The target is Cas2 from a Thermoplasmata archaeon, a CRISPR-associated endoribonuclease. Its site combines a strand, neighbouring helices and loops, with both charged and hydrophobic side chains. The binder is a nanobody, numbered sequentially along its chain.

Target sequence: MLNRFHIMLTLIIYDISEDKPRKKLSDYLLDRGLFRVQYSSFVGDLNYHDRKVMEAEMKKFLTSEQDSVIIVPICKNCFRQHKILSNVEKRLVHTDEVEFA

Starting nanobody: EVQLVESGGGLVQPGGSLRLSCAASGRINNVPAMGWFRQAPGKGRELVASIEIVFGSTYYPDSVEGRFTISRDNAKRMVYLQMNSLRAEDTAVYYCAALDFESPNGEYAYWGQGTQVTVSS

Modelled complex:
Amino acid sequence: MLNRFHIMLTLIIYDISEDKPRKKLSDYLLDRGLFRVQYSSFVGDLNYHDRKVMEAEMKKFLTSEQDSVIIVPICKNCFRQHKILSNVEKRLVHTDEVEFA
Amino acid sequence: EVQLVESGGGLVQPGGSLRLSCAASGRINNVPAMGWFRQAPGKGRELVASIEIVFGSTYYPDSVEGRFTISRDNAKRMVYLQMNSLRAEDTAVYYCAALDFESPNGEYAYWGQGTQVTVSS
Repeated sequence: MLNRFHIMLTLIIYDISEDKPRKKLSDYLLDRGLFRVQYSSFVGDLNYHDRKVMEAEMKKFLTSEQDSVIIVPICKNCFRQHKILSNVEKRLVHTDEVEFA
Repeated sequence: EVQLVESGGGLVQPGGSLRLSCAASGRINNVPAMGWFRQAPGKGRELVASIEIVFGSTYYPDSVEGRFTISRDNAKRMVYLQMNSLRAEDTAVYYCAALDFESPNGEYAYWGQGTQVTVSS
């Protein structure tokens, strides 16, 4: 009972070789309300029960020998200390109708 | 797959403030960033603020730095633009826009209808 009601921020990272199962996995995670943070990385709040159910259900997306899913419960204070090293300007400034300098 | 509706535009005097709102619906959890663009008559669209949805990092061009503030409320599916110290050159149609993770070249894929902001005495 106690663990079933504890909500943890959960990071899900996957490496799925074939396009169809990979798309089905991303749709599955989006449908469960997780937020996409990278092409193959999602984060969201899950209690223990829902996380265990998802672990069992996600096995069907592993169709190739090298496929994997990593599931990491994270404390929220630890997550708040995140750092992003990226080319943020490129992602945040593009538009269809304006040339970028 | 994502729909955006702007509101909050209007007529304001120089030095005044406005707060724009953008209501988002659809698969907003597949949107890495949202932004506000503006377009004055005869000009192209100009990004004036952007925000990463999960991580909250923001960007502003020099023309609005210190005057405009973008924020989001993911639970309410809202993005806001607080505009302070408004000037006549801020007069434009303001658009809310969203990226899609699958957009090529990081282009904004979803756009609202726009809301007019007019700064005039």

All structures and outcomes here are predictions from a structural model, plausible but untested by experiment. Every substitution is in the binder, and each mutant is compared with the reference, the best design up to that point.

## Mutant 1

What do N29Q and Y108I do? In CDR1, N29 hydrogen-bonds to the backbone of target L30 and L34, while Y108 in CDR3 has no lasting contact.

Result: Predicted affinity is about the same. The pose shifts, and Q29 loses those bonds but keeps a backbone pairing with target R36. I108 and other binder residues meet target L92, which may compensate.

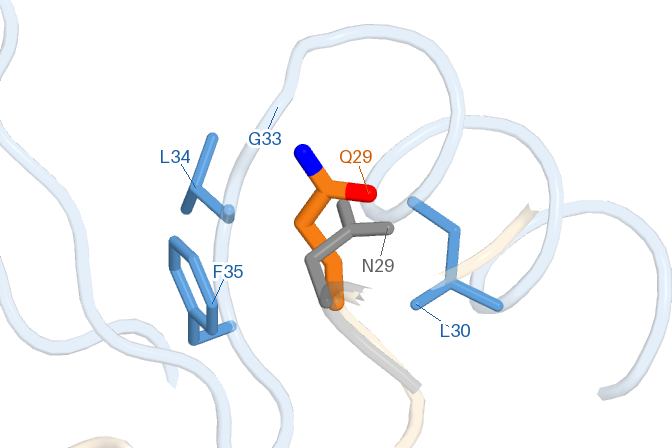
N29Q beside target L30, G33, L34 and F35, with the old side chain gray, the new one orange and the target blue. Here and below, any dashes link polar atoms that lie close in one sampled model; the description keeps to bonds found in a majority of the models.

## Mutant 2

How do S50W and F55S fare in CDR2? S50 has no stable contact, and F55 rests against target V37, F79, H82 and I84.

Result: The mutant ranks about level. In a shifted pose, S55 only grazes target H82, while W50 covers target V88 and L92. One hydrophobic contact seems to replace another.

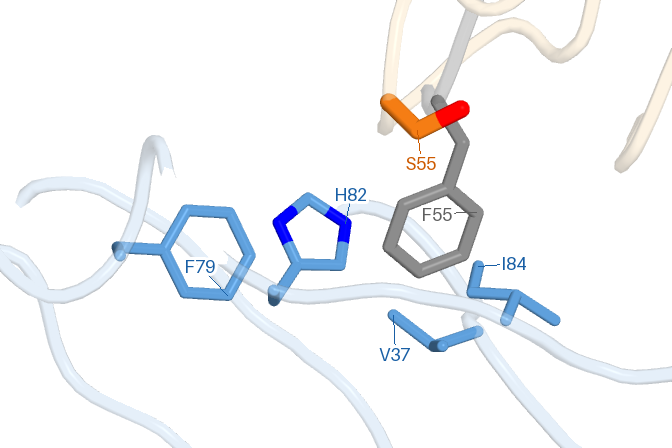
F55S with target V37, F79, H82 and I84.

## Mutant 3

What follows from N29M and N30F? N29 bonds to the target backbone, and N30 touches target L30 and hydrogen-bonds to target R36.

Result: Predicted affinity falls sharply, and no reliable pose emerges. Neither hydrophobic side chain can reproduce an amide's hydrogen bonds, a likely cause.

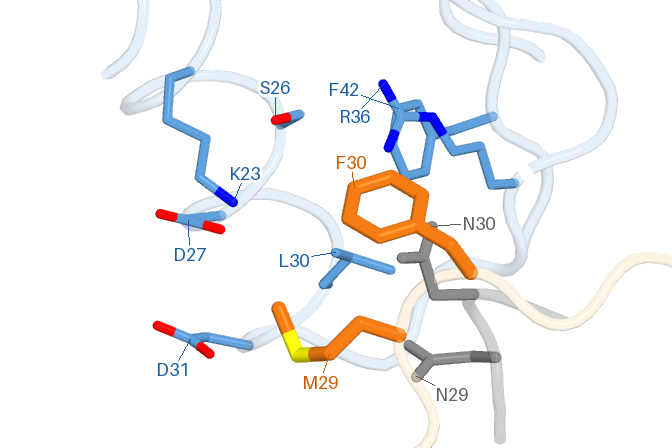
N29M and N30F overlaid on the reference pose, near target D27, L30 and R36.

## Mutant 4

What happens with D100S and E102D in CDR3? D100 makes no regular contact, and E102 forms a salt bridge with target R36.

Result: The modelled interaction gets stronger, and this mutant becomes the reference. S100 stays clear of the target and D102 only brushes target R36, but binder F101 gains target Y39 and binder E52 gains target L92. The loop may settle better, though neither substitution can be credited alone.

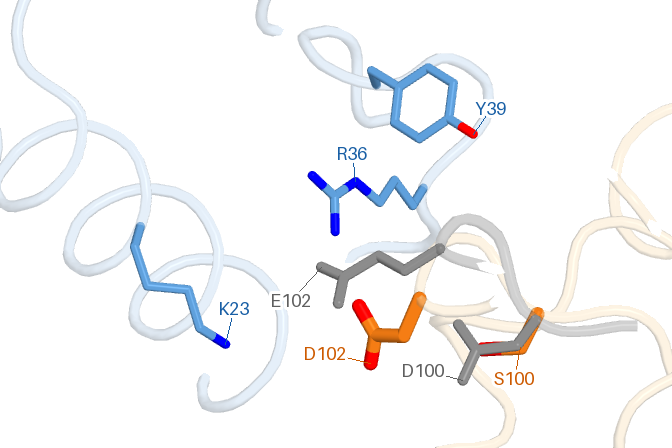
E102D and D100S with target K23, R36 and Y39.

## Mutant 5

How does the binder respond to P32T and E52V? P32 in CDR1 has no firm contact, and E52 in CDR2 lies against target L92.

Result: The pair is expected to reduce affinity greatly. V52 still meets target L92, which T32 skims, so contacts explain little. Losing proline's rigidity or an acid near target R91 might matter.

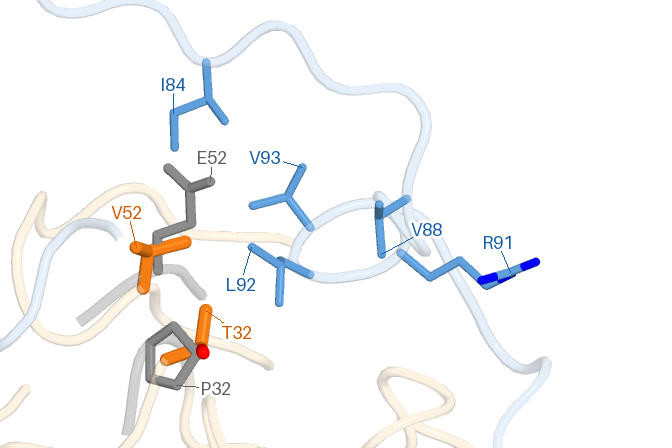
E52V and P32T with target I84, V88, R91 and L92.

## Mutant 6

What about P32A and E52D? Again P32 starts without a firm contact, and E52 against target L92.

Result: This mutant ranks lower. D52 trades that contact for a salt bridge with target R91, which A32 grazes. The bridge apparently fails to offset a shorter side chain or a looser CDR1.

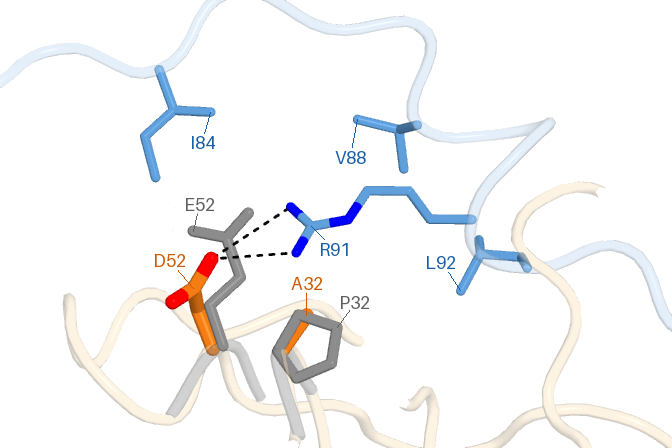
E52D and P32A with target V88, R91 and L92.

## Mutant 7

What is the effect of N29R and D102S? N29 bonds to the backbone of target L30 and L34, and D102 lightly touches target R36.

Result: The modelled interaction gets much weaker, with no trustworthy pose. Arginine may be too long for asparagine's backbone bonds, and the pair adds net positive charge facing target R36.

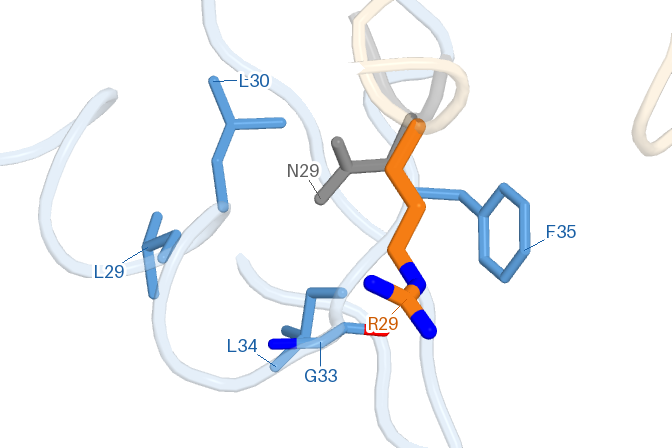
N29R with target L30, G33, L34 and F35.

## Mutant 8

How do P32Y and A33E affect CDR1? P32 has no persistent contact, and A33 just reaches target L92.

Result: Predicted affinity falls steeply, and the binder cannot be placed with confidence. Two larger neighbours may crowd the interface or reshape the loop.

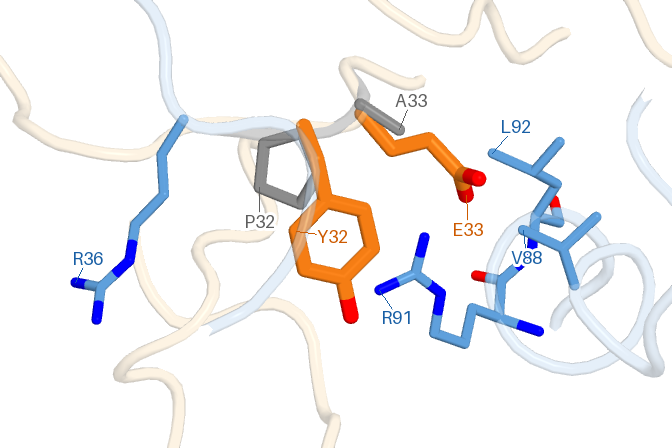
P32Y and A33E overlaid on the reference pose, near target R36, R91 and L92.

## Mutant 9

Where do P32E and Y59L lead? P32 is not steadily engaged, and Y59 in CDR2 leans on target V93.

Result: Predicted affinity hardly moves. E32 forms a salt bridge with target R91 and L59 meets target L92, while binder Y108 leaves target H94. Gains and losses plausibly cancel.

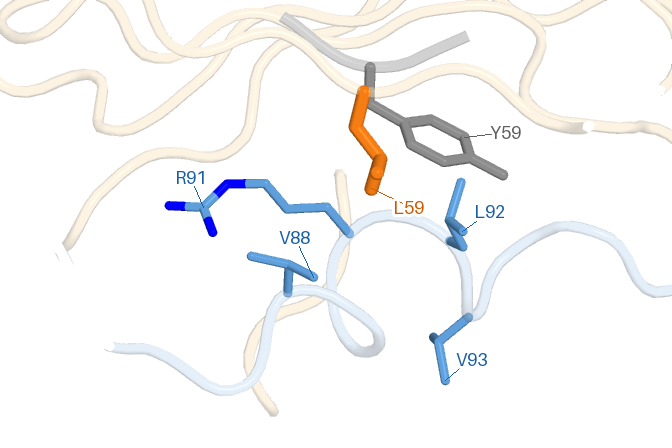
Y59L with target V88, R91, L92 and V93.

## Mutant 10

What comes of A33E and S50R? A33 grazes target L92, while S50 now touches that leucine and hydrogen-bonds to its backbone.

Result: The ranking is essentially unchanged. E33 pairs with target R91, but R50 only skims target V88 and L92, and binder L47, E52 and Y59 lose packing contacts. Since A33E is tolerated here, P32Y is the likelier problem in mutant 8.

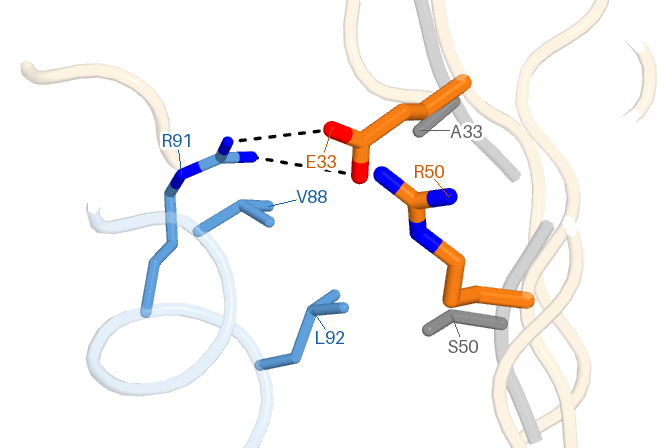
S50R and A33E with target V88, R91 and L92.

## Mutant 11

How do N29K and Y108D compare with the reference? N29 holds the backbone of target L30 and L34, and Y108 now rests on target H94.

Result: The mutant ranks far lower and has no dependable pose. Lysine lacks the amide suited to those bonds, and aspartate cannot supply a ring's packing. Either could be responsible.

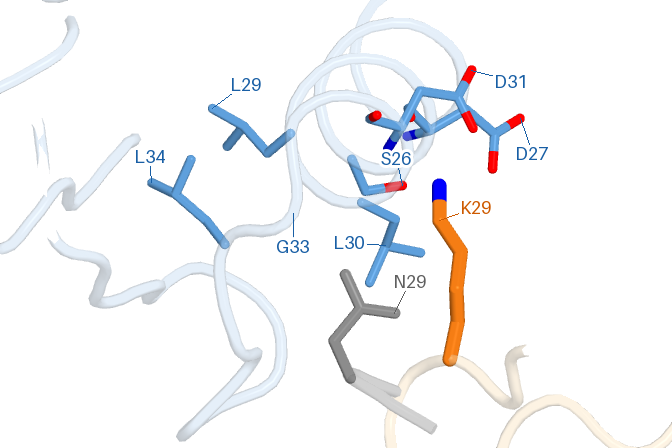
N29K overlaid on the reference pose, near target L30, D31, G33 and L34.

## Mutant 12

What do A33P and G56S bring? A33 is at the edge of target L92, and G56 in CDR2 has no regular contact.

Result: The modelled interaction weakens greatly, leaving the pose uncertain. With little contact to lose, loop shape is the probable cause: a second consecutive proline constrains CDR1, and CDR2 may need glycine's flexibility.

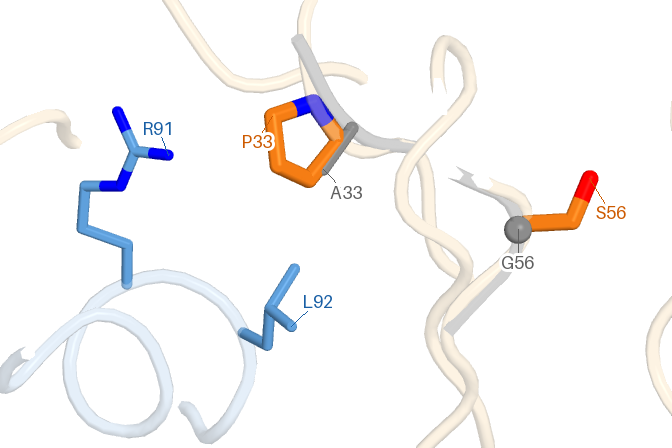
G56S and A33P overlaid on the reference pose, near target R91 and L92.

## Mutant 13

What changes with P32Q and S50M? P32 lacks a stable contact, and S50 bonds to the backbone of target L92.

Result: Predicted affinity holds about steady. Q32 also stays clear, M50 touches target L92 without the hydrogen bond, and binder Y108 loses target H94. Neither the proline nor that bond appears essential.

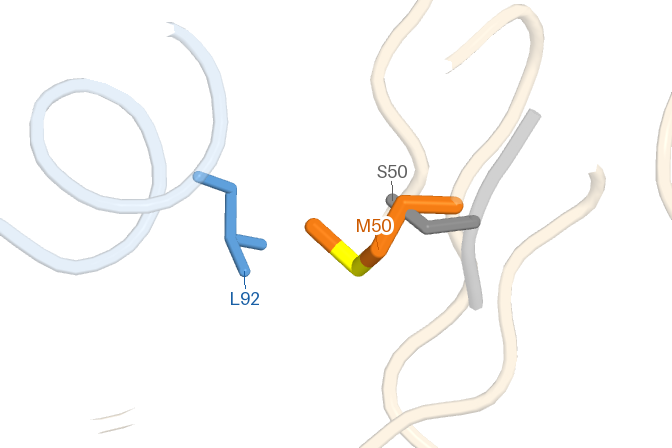
S50M with target L92.

## Mutant 14

How do N29W and S50Y perform? Both old residues bond to the target backbone, N29 at L30 and L34, and S50 at L92.

Result: These substitutions are expected to reduce affinity severely, and no convincing pose is found. Position 50 has accepted other large residues, so suspicion falls on the bulk of W29.

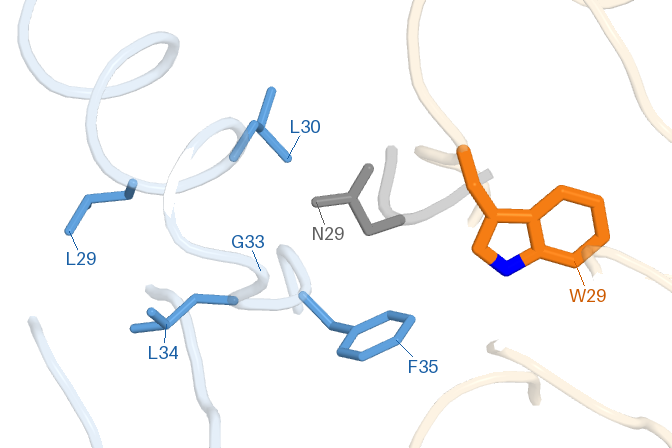
N29W with target L30, G33, L34 and F35.

## Mutant 15

What do L99F and F101Y do in CDR3? L99 brushes target R91, and F101 lies along target R36, V37, Q38 and Y39.

Result: Predicted affinity rises, making this the new reference. F99 still only brushes target R91. Y101 gives up target V37 but adds a hydrogen bond to target Q38, a plausible source of the gain, although the substitutions come together. Binder P32 now meets target V37, and binder E52 moves from target L92 to I84.

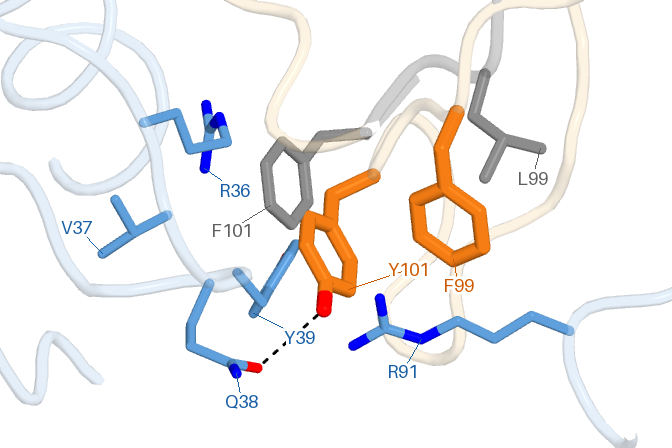
F101Y and L99F with target R36, Q38, Y39 and R91.

## Mutant 16

What results from E52W and Y59S? E52 now touches target I84 and forms a salt bridge with target R91, while Y59 contacts target V88.

Result: The modelled interaction is about as strong as before. The pose shifts, W52 keeps target I84, and S59 grazes target E89. The larger ring may make up for the lost bridge and packing.

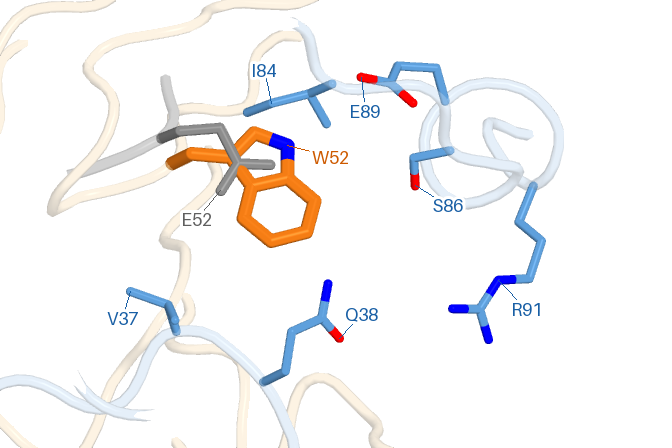
E52W with target V37, I84, E89 and R91.

## Mutant 17

How does CDR3 take F99W and G106I? F99 lightly touches target R91, and G106 has no lasting contact.

Result: The mutant ranks much lower. W99 lies more fully against target R91 and I106 remains unengaged, so contacts do not explain the drop. Added bulk or the loss of glycine may strain the loop.

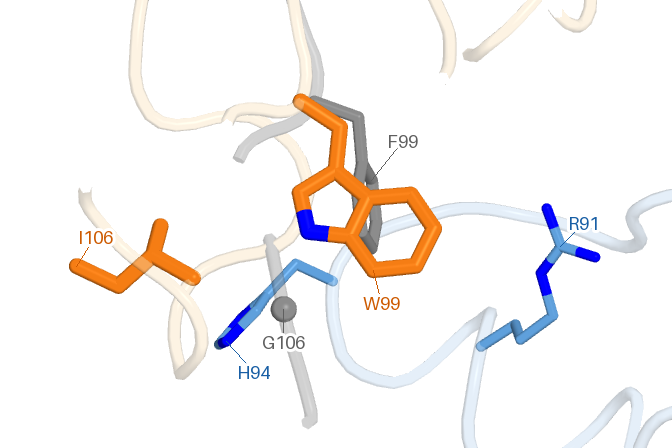
G106I and F99W near target R91 and H94, with the old binder overlaid on the new pose.

## Mutant 18

What happens with P32E and Y101F? P32 touches target V37, and Y101 lies along target R36, Q38 and Y39, hydrogen-bonding to Q38.

Result: Predicted affinity falls. The pose shifts, E32 pairs with target R91, and F101 keeps the packing without the hydrogen bond. Binder E52, Y59 and P104 lose contacts. P32E was tolerated in mutant 9, which points toward the missing hydroxyl, though P32 has since gained a contact of its own.

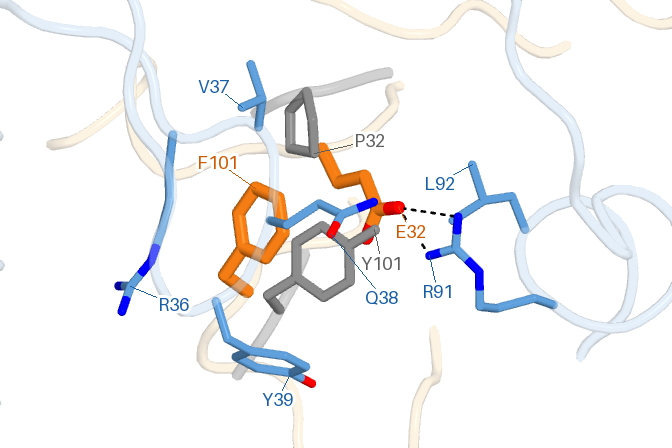
Y101F and P32E with target V37, Q38, Y39 and R91.

## The final design

Mutant 15 is the best overall, carrying L99F, D100S, F101Y and E102D, all in CDR3. It ranks far above the start, and its predicted interface is confident.

Final nanobody: EVQLVESGGGLVQPGGSLRLSCAASGRINNVPAMGWFRQAPGKGRELVASIEIVFGSTYYPDSVEGRFTISRDNAKRMVYLQMNSLRAEDTAVYYCAAFSYDSPNGEYAYWGQGTQVTVSS

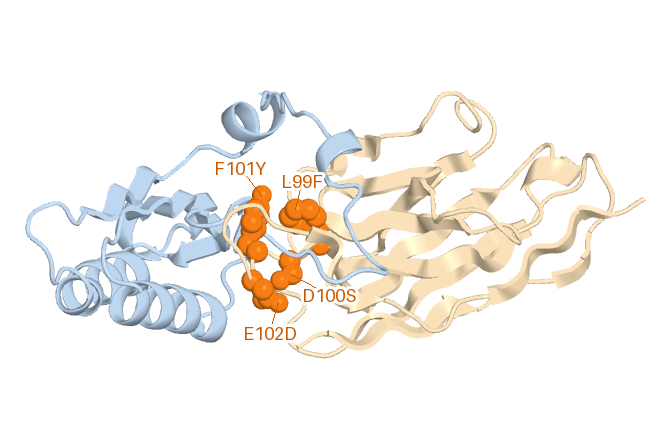
The final complex, with the target pale blue, the binder pale orange and side chains that differ from the start as orange spheres.

## What the target wants

The predictions favor a binder that grips the target's strand from F35 to Y39 and the helix before it. In CDR1, R27 forms salt bridges with target D27 and D31, N29 bonds to the backbone of target L30 and L34, and N30 bonds to target R36. Position 29 seems to need an amide: glutamine is tolerated, while every mutant with methionine, arginine, lysine or tryptophan there loses its pose, always alongside a second substitution.

In CDR3, the model prefers an aromatic ring at 101, ideally tyrosine bonding to target Q38. In CDR2, hydrophobic V54 and F55 cover target F35, V37, F79, H82 and I84, though F55 can be given up when tryptophan is added at 50. Position 52 does best with glutamate or tryptophan, and positions 50 and 59 are fairly permissive.

New salt bridges to target R91 bring no predicted gain in the mutants that add them. The predictions also argue for caution with a bulky ring at 32, proline at 33, and replacing G56 or G106, although each was tried only as part of a pair.